# Fitting a nanobody to an acidic, partly hydrophobic surface

This site on a gammaproteobacterial gamma-glutamylcyclotransferase AIG2-like domain-containing protein sets acidic loops beside aromatic and aliphatic side chains. Burying nonpolar surface is generally favorable, but stripping water from a carboxylate is costly unless it finds another partner. A binder has to manage both.

Target sequence: MNKPEYLYHGTRKKLELLNPTQGVGYGVADNERGVYAVSDRELAIPFAISYRPLGDGAIFSVETSKRPPQIVLKDTDVDWNQVGYVYKVSSETFEQIDSEQWLSRVPVKPLEAEEIKPESYRGWIVYKSEI

Starting nanobody: QLQLVESGGGLVQAGGSLRLSCTASGRSRRMGWFRQGPGKEREFVALIRIFNGNTYYADSVKGRFTISRDNAKNTLYLQMNSLKSEDTAVYYCAAQQTLSMGGLLMDYWGKGTRVTVSS

Here is the predicted structure of the unmutated complex.
């Protein structure tokens, strides 16, 4: 795959600097700690949306096989009153970790910020029932 | 809906070896093994990232356990060597299929397979 010039990071927080976050704690060197980003802006948007759990089994997931992506909700809803952000970043410090995702092990300063209003993405939401 | 089916658990003497298998019904981004010993919290054992093959191990198993994957069979393995009584646990296969940023959330879990290491 070609390395894109820019990547996108979705978050619920208004930030001036994107700091690495800890991966799953397993007591060894954390090779999964970092700033996560995607080459497709649309894949960052679900992570800029806030979700309100309705029960203990609350899960959201992103179906990446479709465009636009589907945001699948189980036992949770969108918090429609909370805005989020998609930050555009340089890819310079990022390494690819799967077909869509990239990881930077150092802090990254955003080049641009886009405010995400959940109402604009209502058509991306799919509700699933659980037994 | 990804299904994970573990097999290969059983009774084994200390110092012995055992290989666990986990067959997945679909593709995923990361797969791993977790375990829960008697009276303990579930703990991380090993993880593999499918795209690049990078592996990660808990300190307690490093050098003794090897995680691997057969991409053609969609099967995850845990080769456990030099087993100790403290390795006695129910071992769970876990997978992350969905996109995730900034943290590890395993989306799917198997029902587990029991490993008992006798002295």
């Amino acid at each position: 795959m070609n390395k894109p010039e820019y990547l996108y990071h979705g978050t619920r927080k208004k930030l001036e600097l994107l700091n690495p976050t800890q991966g799953v704690g397993y007591g060894v060197a954390d090779n999964e700690r970092g700033v996560y980003a995607v080459s497709d802006r649309e894949l960052a948007i679900p992570f800029a949306i806030s979700y309100r759990p309705l029960g203990d089994g609350a899960i959201f997931s992103v179906e990446t096989s479709k465009r636009p992506p589907q945001i699948v909700l189980k036992d949770t809803d969108v918090d429609w009153n909370q805005v989020g952000y998609v930050y555009k970043v340089s890819s310079e410090t990022f390494e690819q970790i799967d077909s869509e995702q990239w990881l930077s092990r150092v802090p990254v300063k955003p080049l641009e910020a886009e405010e995400i209003k959940p109402e604009s993405y209502r058509g991306w939401i799919v509700y699933k029932s659980e037994i | 809906q990804l299904q994970l089916v573990e097999s290969g658990g059983g009774l084994v003497q200390a110092g012995g070896s055992l290989r666990l298998s986990c067959t997945a019904s679909g593709r995923s981004r990361r797969m791993g093994w977790f375990r829960q010993g008697p009276g303990k919290e579930r703990e991380f054992v090993a993880l593999i990232r499918i795209f690049n093959g990078n592996t990660y191990y808990a300190d307690s198993v490093k050098g003794r356990f090897t995680i691997s994957r057969d991409n053609a069979k969609n099967t995850l393995y845990l080769q456990m060597n030099s087993l100790k009584s403290e390795d006695t646990a129910v071992y769970y296969c876990a997978a992350q299929q969905t996109l995730s940023m900034g943290g590890l959330l395993m989306d799917y879990w198997g029902k587990g397979t029991r490993v008992t290491v006798s002295s």

All structures and binding outcomes here are computational predictions, and none has been measured. Numbering runs sequentially along each chain, without an antibody scheme.

## Round 1: F51V/M101I

Following F51V/M101I, the complex is predicted to be far less stable than the starting one. In the starting binder, Phe51 in CDR2 rests against target Gln96, Ile97 and Asp98, while Met101 in CDR3 meets target Tyr36 and Phe47. The shorter, beta-branched replacements may not reach these surfaces, but the variant cannot be placed reliably, and neither mutation is isolated.

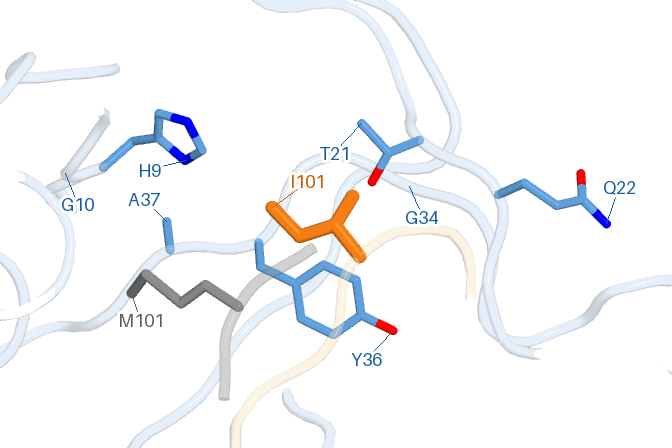
M101I overlaid on the earlier pose near target Tyr36 and Ala37, with the old side chain gray, the new one orange and target residues blue. The close-ups each come from a single predicted structure, whose polar contacts are dashed; a bond that most other predictions lack is treated as absent in the text.

## Round 2: F51R

F51R produces far looser predicted binding than the running best, still the starting design. No dependable pose emerges. Although target Asp98 is nearby, a flexible cation apparently cannot replace the ring's broad packing face.

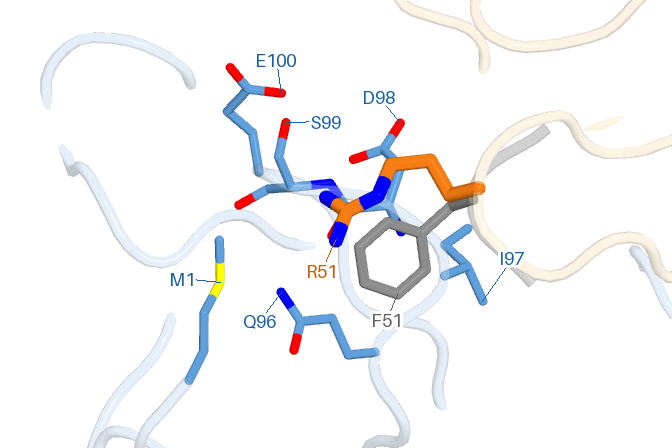
F51R overlaid on the earlier pose, beside target Gln96, Ile97 and Asp98.

## Round 3: S100K

With S100K, the nanobody is a tighter predicted binder and becomes the running best. Both serine and lysine make a backbone hydrogen bond to target Gln101, so the contacts do not explain the gain.

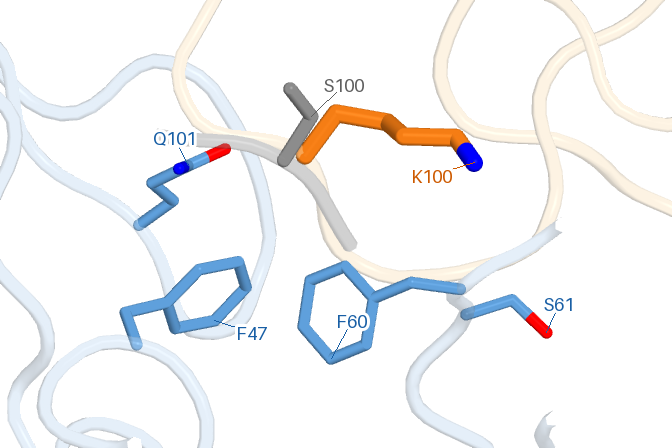
S100K with target Phe47, Phe60, Ser61 and Gln101.

## Round 4: G102D

After G102D, the modelled complex is far less stable. Binder Gly102 grazes target Gly23, Val24 and Tyr36. Aspartate finds no lasting partner, and binder Thr98 loses target Ser61 and Val62. CDR3 may need glycine's small size or backbone freedom here.

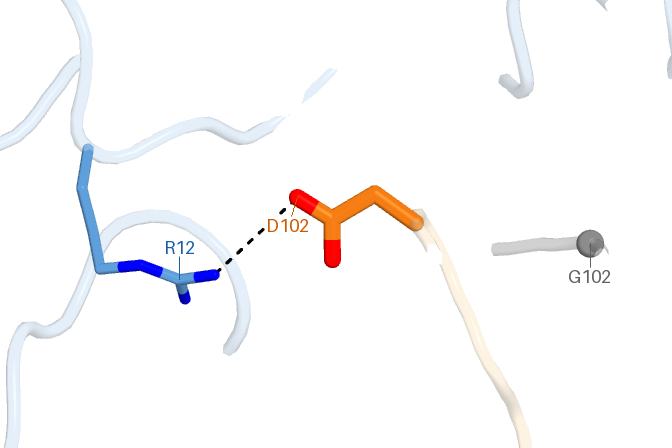
G102D near target Arg12, with the old binder overlaid on the new pose.

## Round 5: L105I

L105I gives looser computed binding than the running best. The main-chain hydrogen bond between binder Leu105 and target Val24 disappears, and isoleucine holds no persistent contact. Branching next to the backbone may disturb the loop's shape.

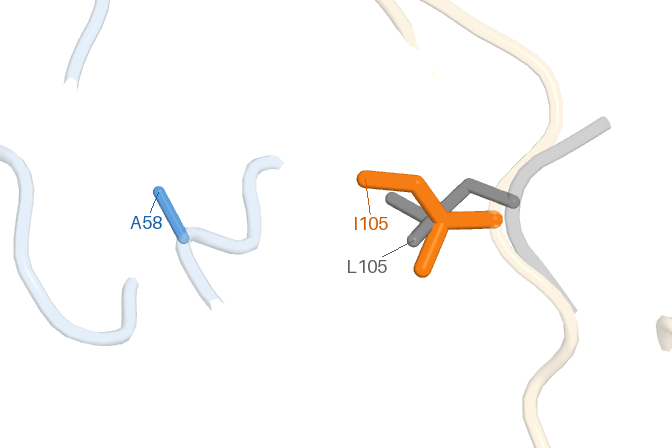
L105I near target Ala58, with the old binder overlaid on the new pose.

## Round 6: L47W

L47W yields a tighter predicted binder and joins S100K in the running best. Binder Leu47, just before CDR2, only brushes target Glu32. Tryptophan lies against target Asp30 and Glu32 and hydrogen-bonds to the Asp30 backbone. Binder Arg30 and Arg49 also gain salt bridges to target Asp30 and Asp98, respectively. The indole plausibly suits this acidic loop by combining reach with a hydrogen-bond donor.

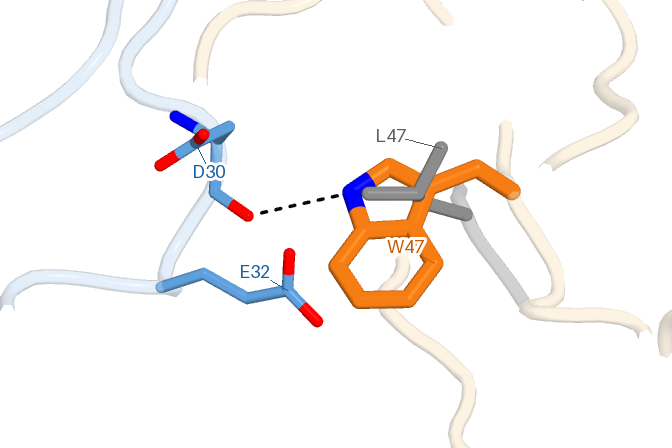
L47W with target Asp30 and Glu32.

## Round 7: R49W/M101L

Following R49W/M101L, predicted stability falls sharply. Binder Trp49 touches target Ile97 and Asp98 but forfeits arginine's salt bridges to target Glu32 and Asp98. Binder Leu101 keeps most of methionine's contacts, so the lost charge is the likelier cause, though the pair cannot establish it.

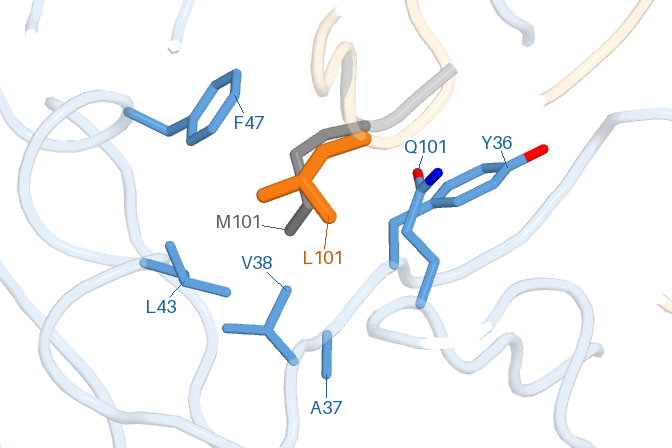
M101L among target Tyr36, Val38, Phe47 and Gln101.

## Round 8: L99W

L99W produces far looser modelled binding than the running best. Binder Leu99 nestles among target Leu43, Phe47, Val62, Thr64 and Gln101. Tryptophan reaches additional residues, but the binder shifts, separating its Thr98 from target Ser61 and Val62 and its Met101 from target Tyr36. The ring is probably too bulky for this pocket.

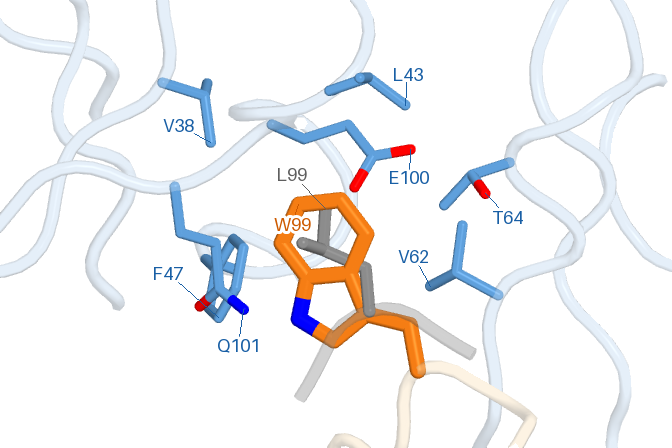
L99W among target Leu43, Phe47, Val62 and Thr64.

## Round 9: R30K/L104Y

The R30K/L104Y variant is predicted to bind about as tightly as the running best, which stays. In CDR1, lysine preserves the salt bridges to target Asp30 and Glu32. In CDR3, tyrosine covers target Gly25, Tyr26, Val28 and Asp30, as leucine does. Hydrogen bonds rearrange, but retained charge and packing may account for the tie.

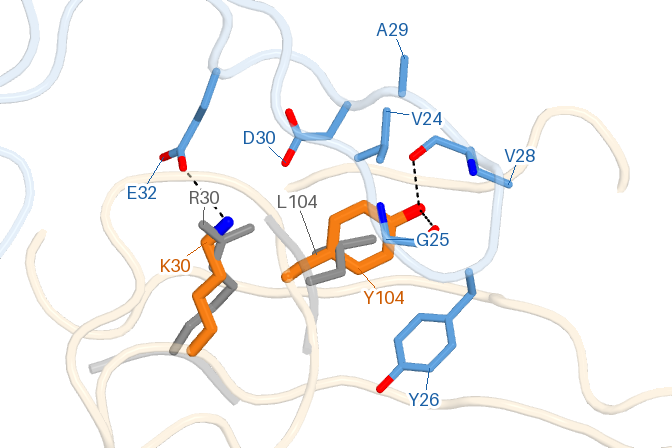
R30K/L104Y with target Gly25, Tyr26, Val28, Asp30 and Glu32.

## Round 10: L104K

After L104K, the computed complex is less stable. The binder moves, and lysine keeps only target Tyr26 among leucine's partners, losing the main-chain hydrogen bond to target Val24. This loop seems to reward nonpolar coverage more than positive charge.

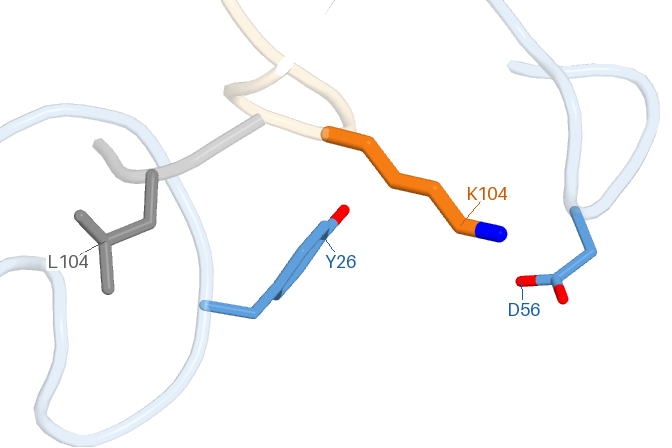
L104K near target Tyr26 and Asp56, with the old binder overlaid on the new pose.

## Round 11: R30Y/D107N

R30Y/D107N gives far looser predicted binding, with no reliable pose. Tyrosine cannot reproduce binder Arg30's salt bridges to target Asp30 and Glu32. Binder Asp107 only skims target Ser61, but either mutation could be responsible.

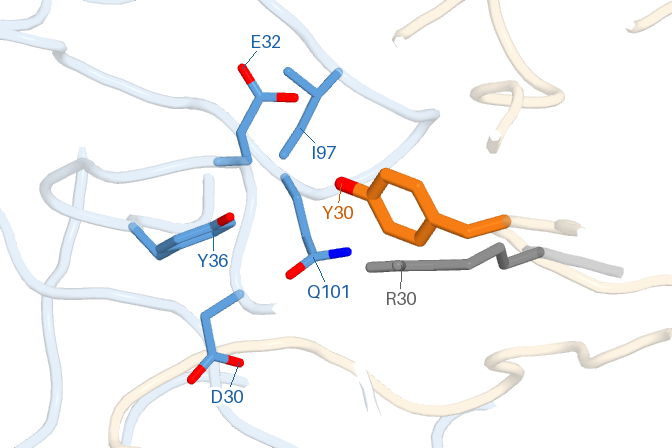
R30Y with target Asp30, Glu32 and Tyr36.

## Round 12: L104E

With L104E, the nanobody is a looser predicted binder than the running best. Leucine's packing dwindles to a faint touch on target Gly25, and binder Arg30 loses its salt bridges. Glutamate may be both too polar for this surface and repelled by the target's acidic loop.

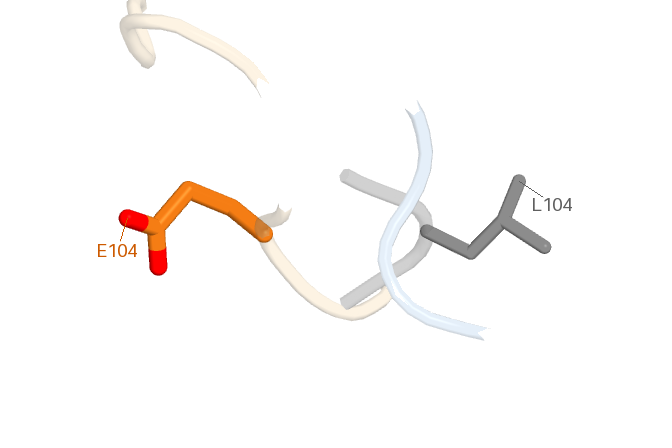
L104E, with the old binder overlaid on the new pose and no target residue close enough to draw.

## Round 13: L105Y

Following L105Y, the modelled complex is about equally stable, and leucine stays. Tyrosine touches target Tyr26 more lightly than leucine does, while binder Met106 gains contact with that ring, perhaps compensating. Unlike isoleucine, tyrosine has no beta branch, which may explain the tolerance.

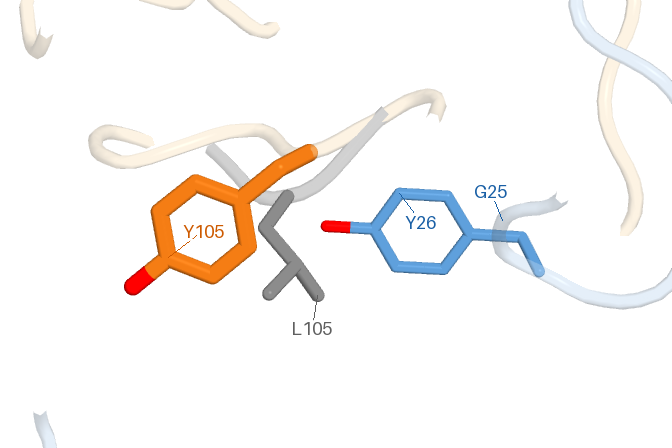
L105Y beside target Gly25 and Tyr26.

## Round 14: D107T

D107T produces far looser computed binding, and the variant cannot be placed with confidence. Binder Asp107's glancing contact with target Ser61 does not explain so large a loss. It may support CDR3's conformation, which would also fit round 11.

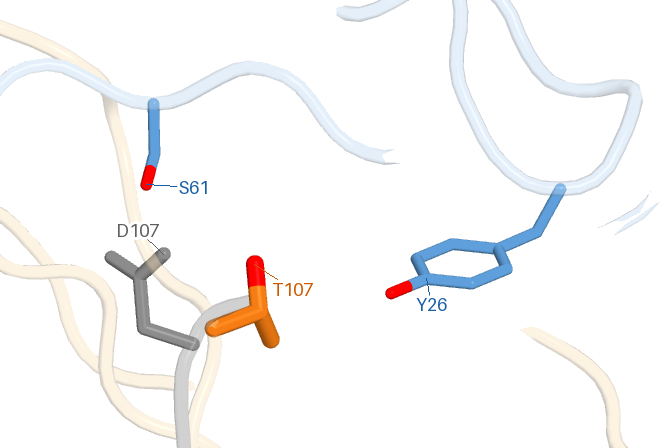
D107T overlaid on the earlier pose, near target Tyr26 and Ser61.

## Round 15: Q97Y/L104Y

Q97Y/L104Y makes a far looser predicted binder. Neither residue at binder position 97 steadily touches the target. Binder Tyr104 keeps the main-chain bond to target Val24 but loses target Tyr26 and Asp30, and binder Arg30 and Trp47 also release that aspartate. Since L104Y is tolerated alongside R30K, an indirect effect of Q97Y is plausible but unproven.

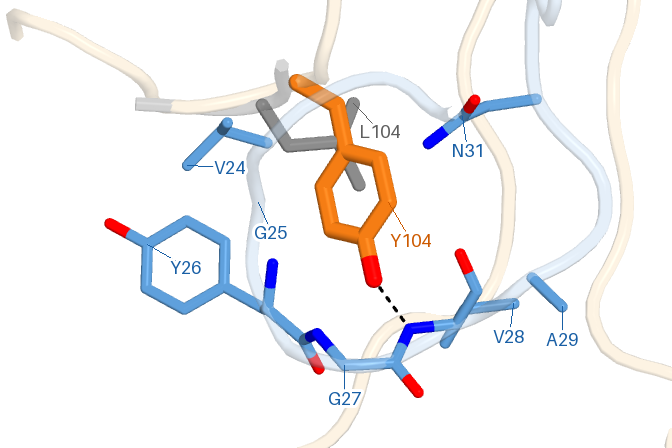
L104Y with target Val24, Gly25, Tyr26 and Val28.

## Round 16: T55Y/K100T

After T55Y/K100T, the complex is predicted to be more stable, and both mutations carry forward. Binder Thr55 has no consistent partner, whereas Tyr55 makes a backbone hydrogen bond to target Asn31, and its neighbor Tyr56 gains target Val28 and Ala29. Binder Thr100 restores the backbone bond to target Gln101 lost in round 6. These backbone contacts suggest better-seated loops, but neither mutation can be credited alone.

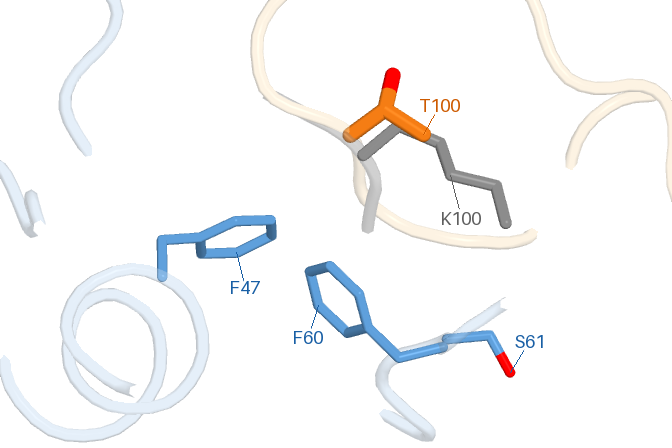
K100T with target Phe47, Phe60 and Ser61.

## Round 17: F51L/M101R

F51L/M101R gives far looser predicted binding than the running best. Binder Leu51 retains most of phenylalanine's contacts but loses target Ser99. Binder Arg101 leaves target Tyr36 and, despite new hydrogen bonds, sits close to positively charged target Arg12. The binder moves, and its Trp47 loses target Asp30. Repulsion and displacement probably contribute, though the mutations' effects cannot be separated.

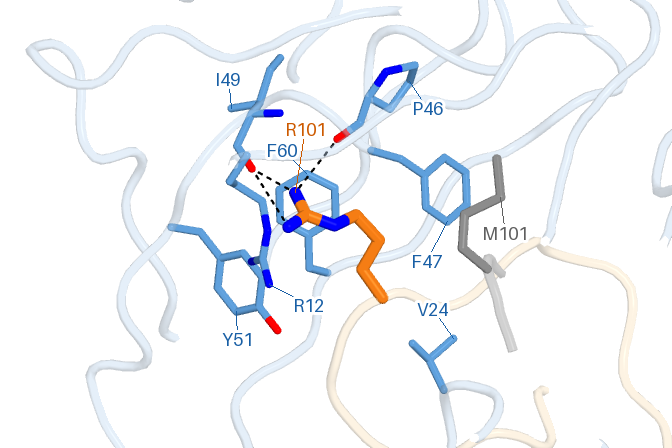
M101R near target Arg12, Phe47, Tyr51 and Phe60, with the old binder overlaid on the new pose.

## The final design: L47W/T55Y/S100T

The round 16 design ranks highest, with predicted binding far better than the start's.

Final sequence: QLQLVESGGGLVQAGGSLRLSCTASGRSRRMGWFRQGPGKEREFVAWIRIFNGNYYYADSVKGRFTISRDNAKNTLYLQMNSLKSEDTAVYYCAAQQTLTMGGLLMDYWGKGTRVTVSS

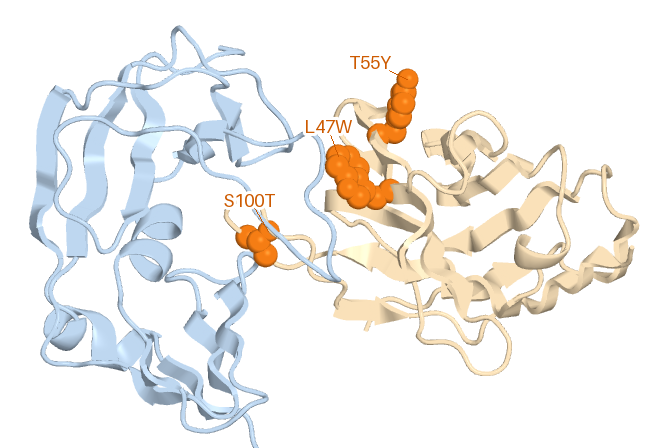
The final complex, with the target pale blue, the binder pale orange and the L47W/T55Y/S100T side chains as orange spheres.

## What this target wants

The predictions favor positive charge facing the acidic loops: binder Arg29 against target Asp98 and Glu100, binder Arg30 (or possibly lysine) against target Asp30 and Glu32, and binder Arg49 against target Glu32. Binder Trp47 adds a broad ring and a donor for target Asp30.

They also favor closely fitted nonpolar side chains: binder Phe51 along target residues 96 to 99, binder Leu99 and Met101 around target Phe47, and an uncharged residue such as binder Leu104 on target Tyr26. Binder Tyr55 and Thr100 are favored as a pair, each making a backbone hydrogen bond.

In the binder, the predictions argue against arginine at 51, tryptophan's bulk at 99, either charge at 104 and beta branching at 105. They also favor keeping Gly102 and Asp107, whose tested replacements are costly even though both residues hardly meet the target.